# A nanobody against the group II intron maturase-specific domain-containing protein of Actinomycetota

Target, group II intron maturase-specific domain-containing protein (Actinomycetota): MHGSKWRGLETEQPTQPRQPPTLHTFRPRASRNRAGVNFTRFLPAISKEALKKISREVRSWRIHRRTGSTFVQLARAINPAVRGWMNYYGAFYRSELHGLLRRINAYLVRWIRRKCKRLTGLRKALACLRGVASRYPRMFAHWQWTSLAW

Starting nanobody, numbered sequentially along the chain: QVQLVESGGGSVQAGGSLRLSCVASGDFDSVLAMGWFRQAPGKEREGVAALLIGEGITYYADSVKGRFTVSLDNAKNTVYLQMNSLKPEDTALYYCAALVRGGGRYSNPRTYDYWGQGTQVTVSA

The two are predicted to dock like this:
């Protein structure tokens, strides 16, 4: 067994999700164009199973336990998977992924609180994360959709 | 579509307090964040405060930290701005704004998708 730093991410350089997103069905979905006209068109549906699998994968990363990693190392480890999800679902299902992607920010807060003793308070940890996101708004792929920057 | 209506503006002496309200109607479930902005005559609109719906994370401009508090009443879909220790330089037209699409900086007016009409706050010396 390879003793990698990142269990559940397969290698030090994951480039895509470990499981492909599941699209068990395509279903009609109401859409609105720029003229405000409602119409139904066939769009891929992100299945409940696929959302659950993405959620489990994020939990499996155990970001909060990776106190030996830097911000950049965490970002490099997860960005390929996150970017893959955003690219695959982003044209159709941005809102359905938004809550899951915001949970990555919650894991980053927990990681800060465990990594830095002077930042164990929630307010201080949030201030740290907001500061990093303001200085480096593209460090994590999901910050394109789930901004923390003032 | 989200409609926003501000209220609670008025005139107050320096050191006084006011509470602004922003009632949201329409598709409030789609709202990711609420922001408060202000614009004094001859100046650009500036960010005052923001609240992330769900997480409850708040942001404040440095000029108002410790004096202003943003809060949410989910039952009424209403966001409040409690303004204490008001100064003449806080005189401005105050707007609330709603973010639906995500992304951007919360202090930037271009980040927000829907806007209220504004409510005037005047602080006399």
């Amino acid at each position: 067994m390879h003793g990698s730093k990142w269990r559940g991410l397969e290698t030090e350089q994951p480039t895509q999700p470990r499981q492909p997103p599941t699209l068990h069905t395509f279903r009609p979905r109401a859409s609105r164009n720029r003229a405000g006209v409602n119409f139904t068109r066939f769009l891929p549906a992100i299945s409940k199973e696929a959302l659950k699998k993405i959620s489990r994968e994020v939990r499996s990363w155990r970001i909060h336990r990776r106190t030996g990693s830097t911000f950049v190392q965490l970002a490099r480890a997860i960005n390929p998977a996150v970017r893959g999800w955003m690219n695959y679902y982003g044209a159709f299902y941005r809102s359905e992924l938004h809550g899951l992607l915001r949970r990555i920010n919650a894991y980053l807060v927990r990681w800060i609180r465990r990594k830095c003793k002077r930042l164990t308070g929630l307010r201080k940890a949030l201030a740290c994360l907001r500061g990093v996101a303001s200085r480096y708004p593209r460090m994590f792929a999901h910050w394109q959709w789930t901004s923390l920057a003032w | 579509q989200v409609q926003l209506v501000e209220s609670g503006g008025g005139s107050v002496q320096a050191g006084g307090s006011l509470r602004l309200s922003c009632v949201a109607s329409g598709d409030f479930d789609s709202v990711l964040a609420m922001g408060w902005f202000r614009q004094a005559p001859g100046k650009e609109r500036e960010g005052v405060a923001a609240l992330l719906i769900g997480e409850g994370i708040t942001y404040y401009a440095d000029s108002v930290k410790g004096r202003f508090t943003v809060s949410l009443d989910n039952a009424k879909n209403t966001v409040y701005l409690q303004m204490n220790s008001l100064k003449p330089e806080d005189t401005a037209l105050y707007y609330c704004a709603a973010l639906v699409r995500g992304g951007g900086r919360y202090s930037n007016p271009r980040t927000y998708d829907y806007w209220g009409q504004g409510t005037q706050v005047t602080v006399s010396a």

Nothing here was tested at the bench; the structures and every effect on binding are computed by a model.

## 1. L to F at position 52

Computed L to F at position 52 vs. the starting design, our first lead; predicted outcome: negative for binding. L52 sits in CDR2 of the binder and makes only light contact with the target's L148. The model cannot place F52 reliably, so its new contacts can't be read. Phenylalanine is larger than leucine, and a likely reason is that this spot has little room for the extra bulk. The lead keeps L52.

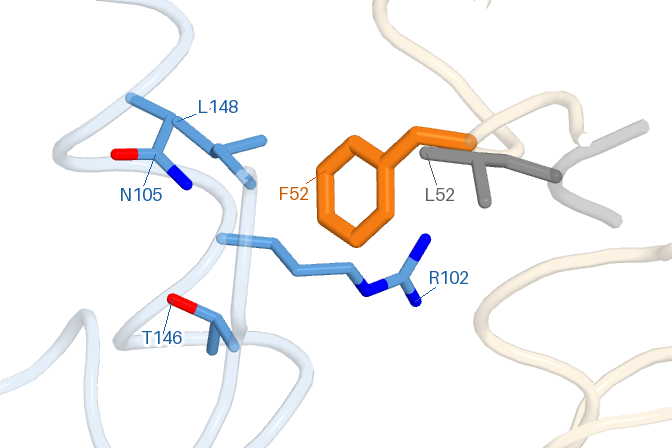
L to F at position 52, with the old side chain in gray, the new one in orange and the target's R102, N105, T146 and L148 in blue. Each close-up shows one of several predicted models, with close polar atoms joined by dashes; some don't hold up in repeat predictions, and the text doesn't count them.

## 2. I to T at position 53

If we introduce I to T at position 53, what we see is steady predicted binding. In the current lead, the backbone of this CDR2 residue hydrogen-bonds to the target's R102. In the variant that bond is gone, and T53 only grazes R102. Since the prediction hardly moves, this bond probably contributes little, and the position seems to accept a small polar side chain as readily as a greasy one. With no gain to carry forward, I53 stays.

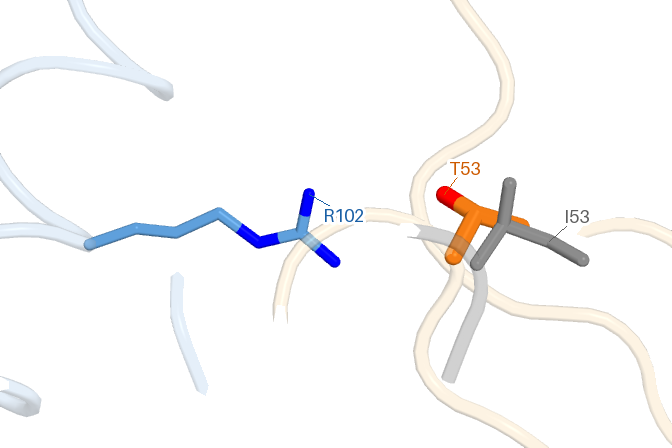
I to T at position 53, beside the target's R102.

## 3. R to F at position 105

When R to F at position 105 is introduced, the complex with the target is predicted to be weaker. R105 belongs to CDR3. Its side chain hydrogen-bonds to the backbone of the target's S134 and rests against A149 and W150. The variant gets no dependable placement. Phenylalanine could still offer a flat, greasy surface to W150, but it cannot form the hydrogen bond, which may be what costs it. R105 remains in the lead.

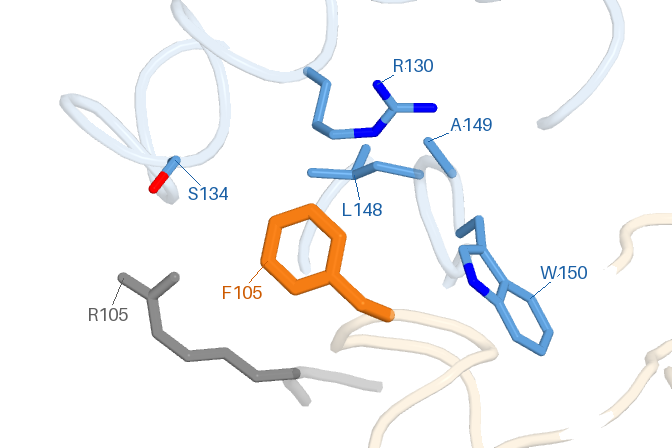
R to F at position 105, with the target's R130, S134, L148, A149 and W150.

## 4. S to L at position 107

S to L at position 107 is worth a look, because it is predicted to impair binding to the target by a large margin. S107, also in CDR3, is small and polar; its side chain hydrogen-bonds to the backbone of the target's W150 and touches that residue as well. Leucine is bulkier and has no polar group to replace the bond, a plausible cause of the drop. The model gives no trustworthy position for L107, so we can't see what it touches instead. The lead is unchanged.

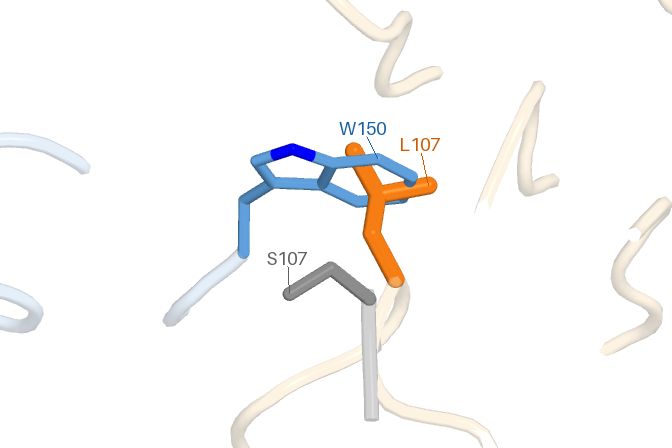
S to L at position 107, the variant laid onto the earlier design's pose, near the target's W150.

## 5. Y to V at position 59

Computed Y to V at position 59 vs. the current lead; predicted outcome: negative for binding. This CDR2 tyrosine lies against the target's R130, L148 and W150, and its side chain also hydrogen-bonds to the backbone of L148. Valine removes the aromatic ring and the hydroxyl together, so this variant alone can't say which loss matters. V59 itself is not placed with confidence. Y59 is kept.

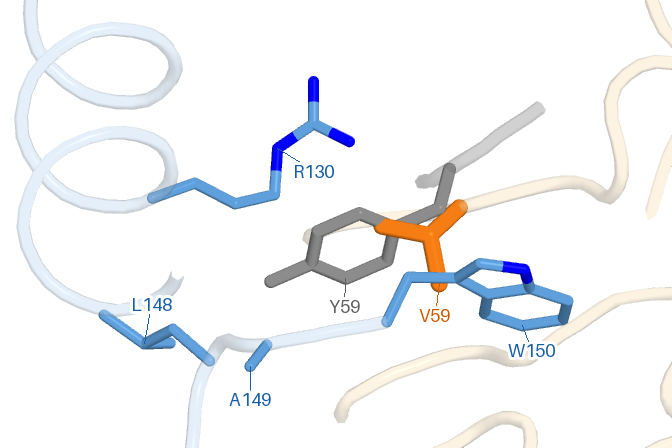
Y to V at position 59, with the target's R130, L148, A149 and W150.

## 6. Y to F at position 59

If we introduce Y to F at position 59, what we see is predicted binding that holds steady. F59 keeps all three packing partners, the target's R130, L148 and W150, and gives up only the hydrogen bond to the backbone of L148. This separates what the valine variant left tangled: the ring appears to do most of the work here, and the hydroxyl looks dispensable. As the change brings no improvement, the lead retains tyrosine.

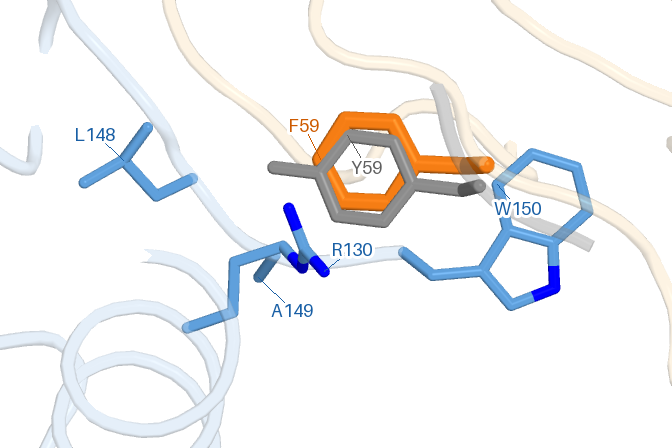
Y to F at position 59, with the target's R130, L148, A149 and W150.

## 7. L to I at position 52

When L to I at position 52 is introduced, the complex with the target is predicted to be weaker. Isoleucine is as greasy as leucine and about the same size, but it branches differently. The original L52 touches the target's L148 only lightly, and I52 has no reliable placement. With phenylalanine also predicted to do worse here, the position seems sensitive to side-chain shape, not just to greasiness. L52 stays in the lead.

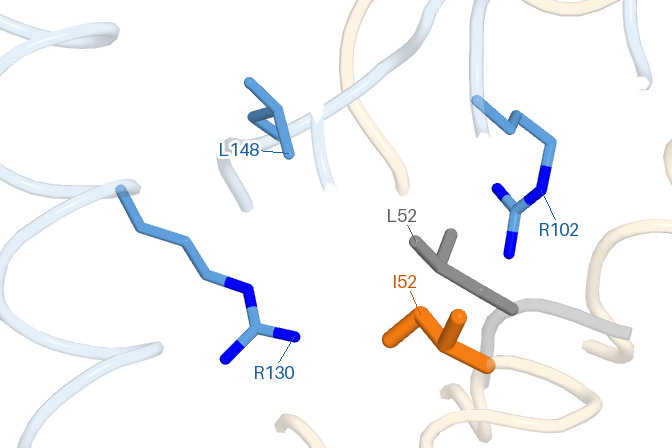
L to I at position 52, with the target's R102, R130 and L148.

## 8. Y to F at position 106

Y to F at position 106 is worth a look, because it is predicted to impair binding to the target. Y106 is a busy CDR3 residue: it packs against the target's S147, L148 and W150, its side chain hydrogen-bonds to the backbone of S147, and its own backbone bonds with that of A149. Phenylalanine keeps the ring and loses only the hydroxyl, so the side-chain hydrogen bond probably matters here, unlike at position 59. F106 is not confidently placed, which leaves its actual contacts unknown. The lead holds.

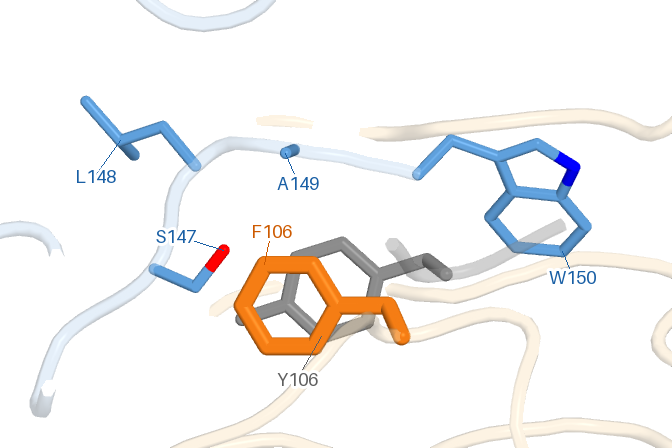
Y to F at position 106, with the target's S147, L148, A149 and W150.

## 9. G to E at position 103

Computed G to E at position 103 vs. the current lead; predicted outcome: negative for binding. G103, in CDR3, passes close to the target's Q144, W145 and S147 without firm contact. Glutamate adds a long, charged side chain where there was none, and crowding is a reasonable suspicion. The model does not settle on a position for E103, so that can't be confirmed. Glycine is retained.

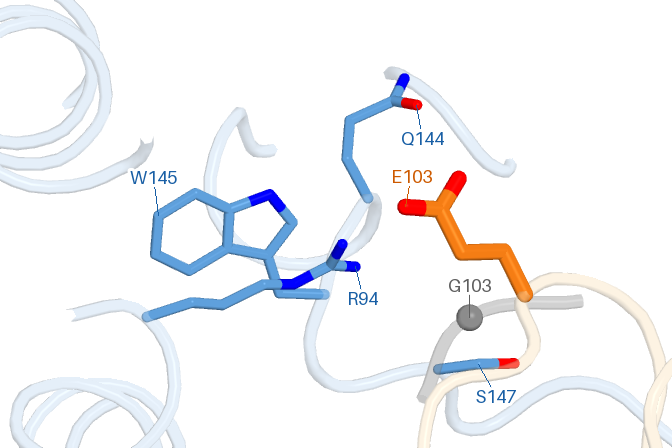
G to E at position 103, the variant laid onto the earlier design's pose, with the target's R94, Q144, W145 and S147.

## 10. G to K at position 54

If we introduce G to K at position 54, what we see is much tighter predicted binding. Position 54 is in CDR2, between I53 and E55. Neither the old glycine nor the new lysine shows a lasting contact with the target in this comparison, so the contacts do not explain the gain. The variant becomes the current lead, and K54 is carried forward.

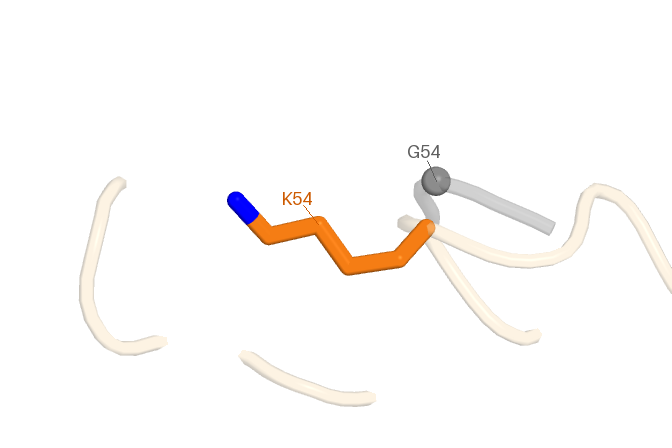
G to K at position 54, with no target residue close enough to be drawn.

## 11. N to S at position 108

When N to S at position 108 is introduced, the complex with the target is predicted to be far weaker than the lead carrying K54. N108 is in CDR3, next to S107, yet neither asparagine nor serine makes a steady contact with the target. Any effect is therefore probably indirect, perhaps through the loop itself, but the contacts don't show how. N108 stays.

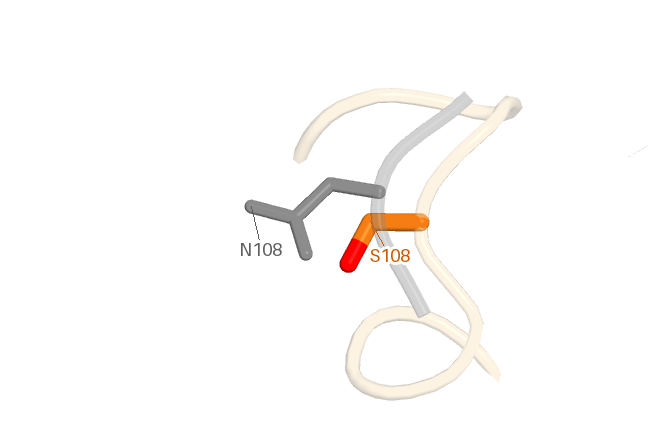
N to S at position 108, with no target residue close enough to be drawn.

## 12. L to A at position 99

L to A at position 99 is worth a look, because it is predicted to improve binding to the target. L99 lies early in CDR3 and has no steady contact with the target, and neither does A99. The difference appears elsewhere in the loop, where the backbone of G102 gains hydrogen bonds with the backbones of the target's T146 and S147. A smaller side chain at 99 may let the loop settle closer to the target. The new lead carries both K54 and A99.

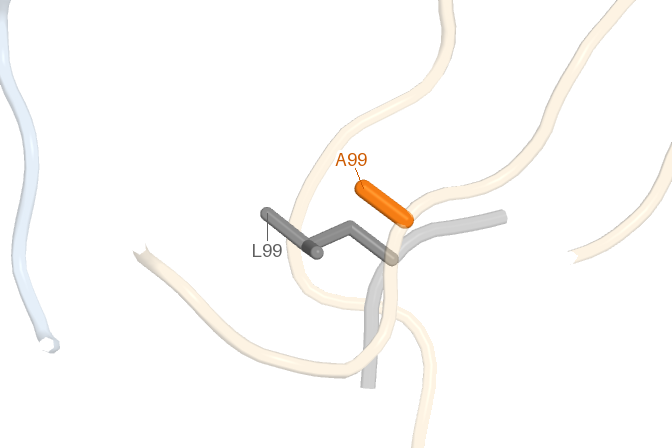
L to A at position 99, with no target residue close enough to be drawn.

## 13. Y to W at position 106

Computed Y to W at position 106 vs. the current lead; predicted outcome: strongly negative for binding. Tryptophan is aromatic like tyrosine, but larger and without the hydroxyl that serves the hydrogen bond to the backbone of the target's S147. The model finds no dependable placement for it. Together with the phenylalanine result, this suggests that an aromatic ring alone is not enough at 106. Y106 is kept.

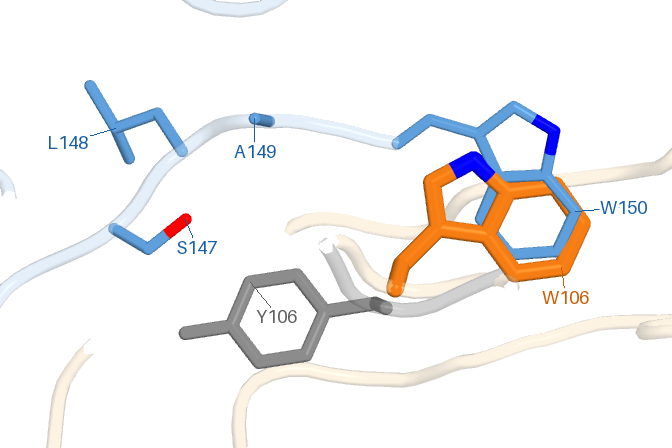
Y to W at position 106, the variant laid onto the earlier design's pose, with the target's S147, L148, A149 and W150.

## 14. G to T at position 102

If we introduce G to T at position 102, what we see is much looser predicted binding. T102 does gain side-chain hydrogen bonds, to the target's H98 and to the backbone of W145, and it keeps the backbone bond with S147. It loses the one with T146, and the backbone bond from the binder's T58 to the target's R130 disappears too. The added side chain may disturb how the binder sits, though the contacts alone don't account for so large a drop. The lead keeps G102.

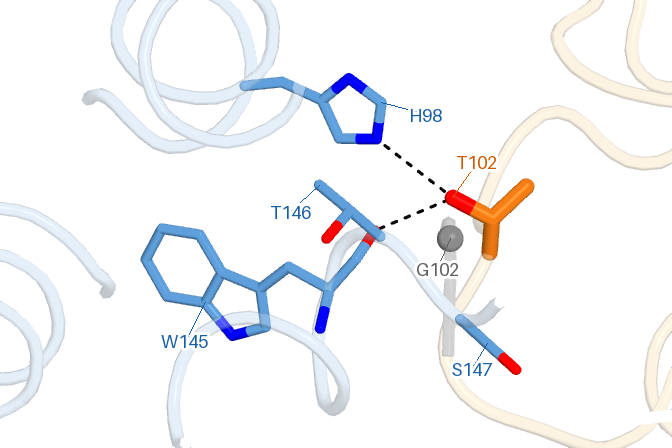
G to T at position 102, with the target's H98, W145, T146 and S147.

## 15. E to P at position 55

When E to P at position 55 is introduced, the complex with the target is predicted to be far weaker. E55, in CDR2, packs against the target's R102 and forms a salt bridge with it, negative charge against positive. P55 has no charge and no steady contact. CDR3 suffers as well: G102 loses its backbone bonds with T146 and S147, and R105 its bond to the backbone of S134. Losing the charge pair is the likeliest root of the drop. E55 remains.

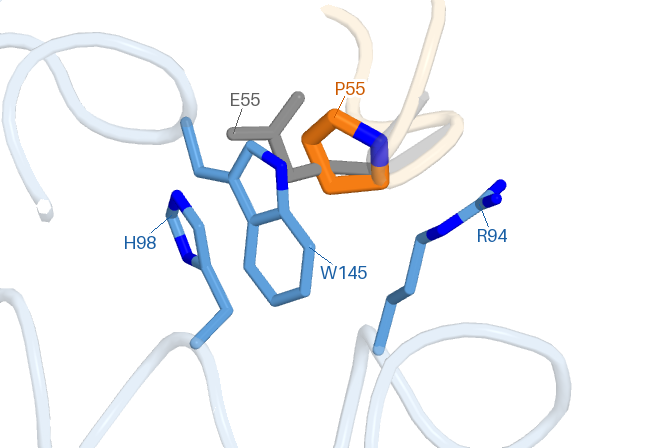
E to P at position 55, the old binder laid onto the new pose, with the target's R94, H98 and W145.

## 16. E to S at position 55

E to S at position 55 is worth a look, because it is predicted to impair binding to the target severely. Serine is polar but uncharged, so it cannot replace the salt bridge with the target's R102. S55 has no reliable placement. Since proline and serine both do far worse, the negative charge itself seems to be what counts here, and polarity alone is no substitute. The lead stands.

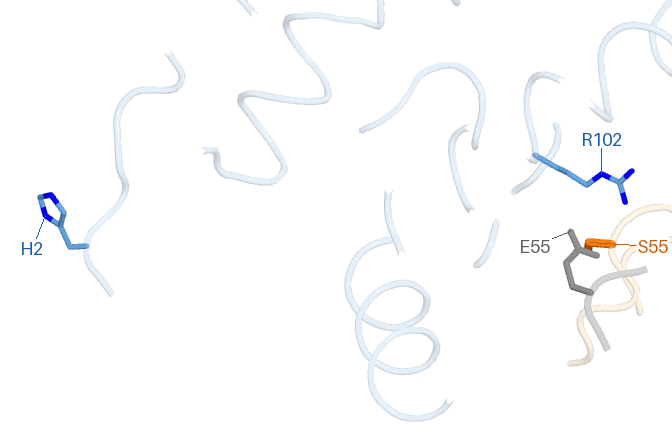
E to S at position 55, with the target's H2 and R102.

## 17. G to L at position 103

Computed G to L at position 103 vs. the current lead; predicted outcome: strongly negative for binding. In the lead, the backbone of G103 hydrogen-bonds with that of the target's Q144. L103 gives up that bond and packs against W145 instead, while the binder's L32 gains contact with R102 and R105 with A149. These extra contacts evidently don't compensate. As with glutamate, a side chain at 103 seems unwelcome. The lead is unchanged.

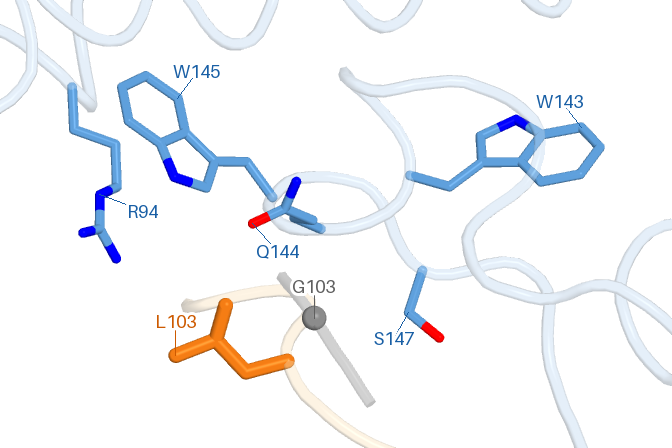
G to L at position 103, with the target's R94, W143, Q144, W145 and S147.

## The best design

The best design is the start with two changes, G to K at position 54 and L to A at position 99, and it is predicted to bind far better than the start: QVQLVESGGGSVQAGGSLRLSCVASGDFDSVLAMGWFRQAPGKEREGVAALLIKEGITYYADSVKGRFTVSLDNAKNTVYLQMNSLKPEDTALYYCAAAVRGGGRYSNPRTYDYWGQGTQVTVSA

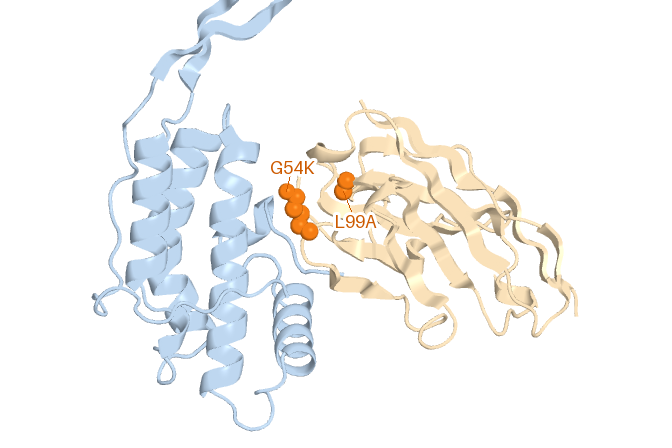
The whole final complex, with the target in pale blue, the binder in pale orange and the side chains that differ from the start shown as orange spheres.

## What this target wants from a binder

The predictions favor a negative charge at 55, opposite the target's R102; both uncharged replacements fare far worse. Around the target's loop from T146 to W150, they favor an aromatic ring at 59, with or without its hydroxyl, and a full tyrosine at 106, where neither phenylalanine nor tryptophan will do. They also favor small, polar serine at 107 and arginine at 105, each tested against only one greasy replacement.

Glycine looks best at 102 and 103, where the backbone meets the target and every side chain tried is predicted to hurt. Leucine suits 52 better than a bulkier or differently branched side chain, while 53 is tolerant of threonine.

Some lessons come without a clear mechanism. Lysine at 54 brings a large predicted gain, and although it rests against R102 in the final complex, two positive charges side by side do not explain it. Alanine at 99 helps, perhaps by freeing the loop, and asparagine at 108 is best left alone. What to avoid, then, is losing the charge at 55, putting bulk on the glycines of CDR3, and assuming that a residue without target contacts is free to change.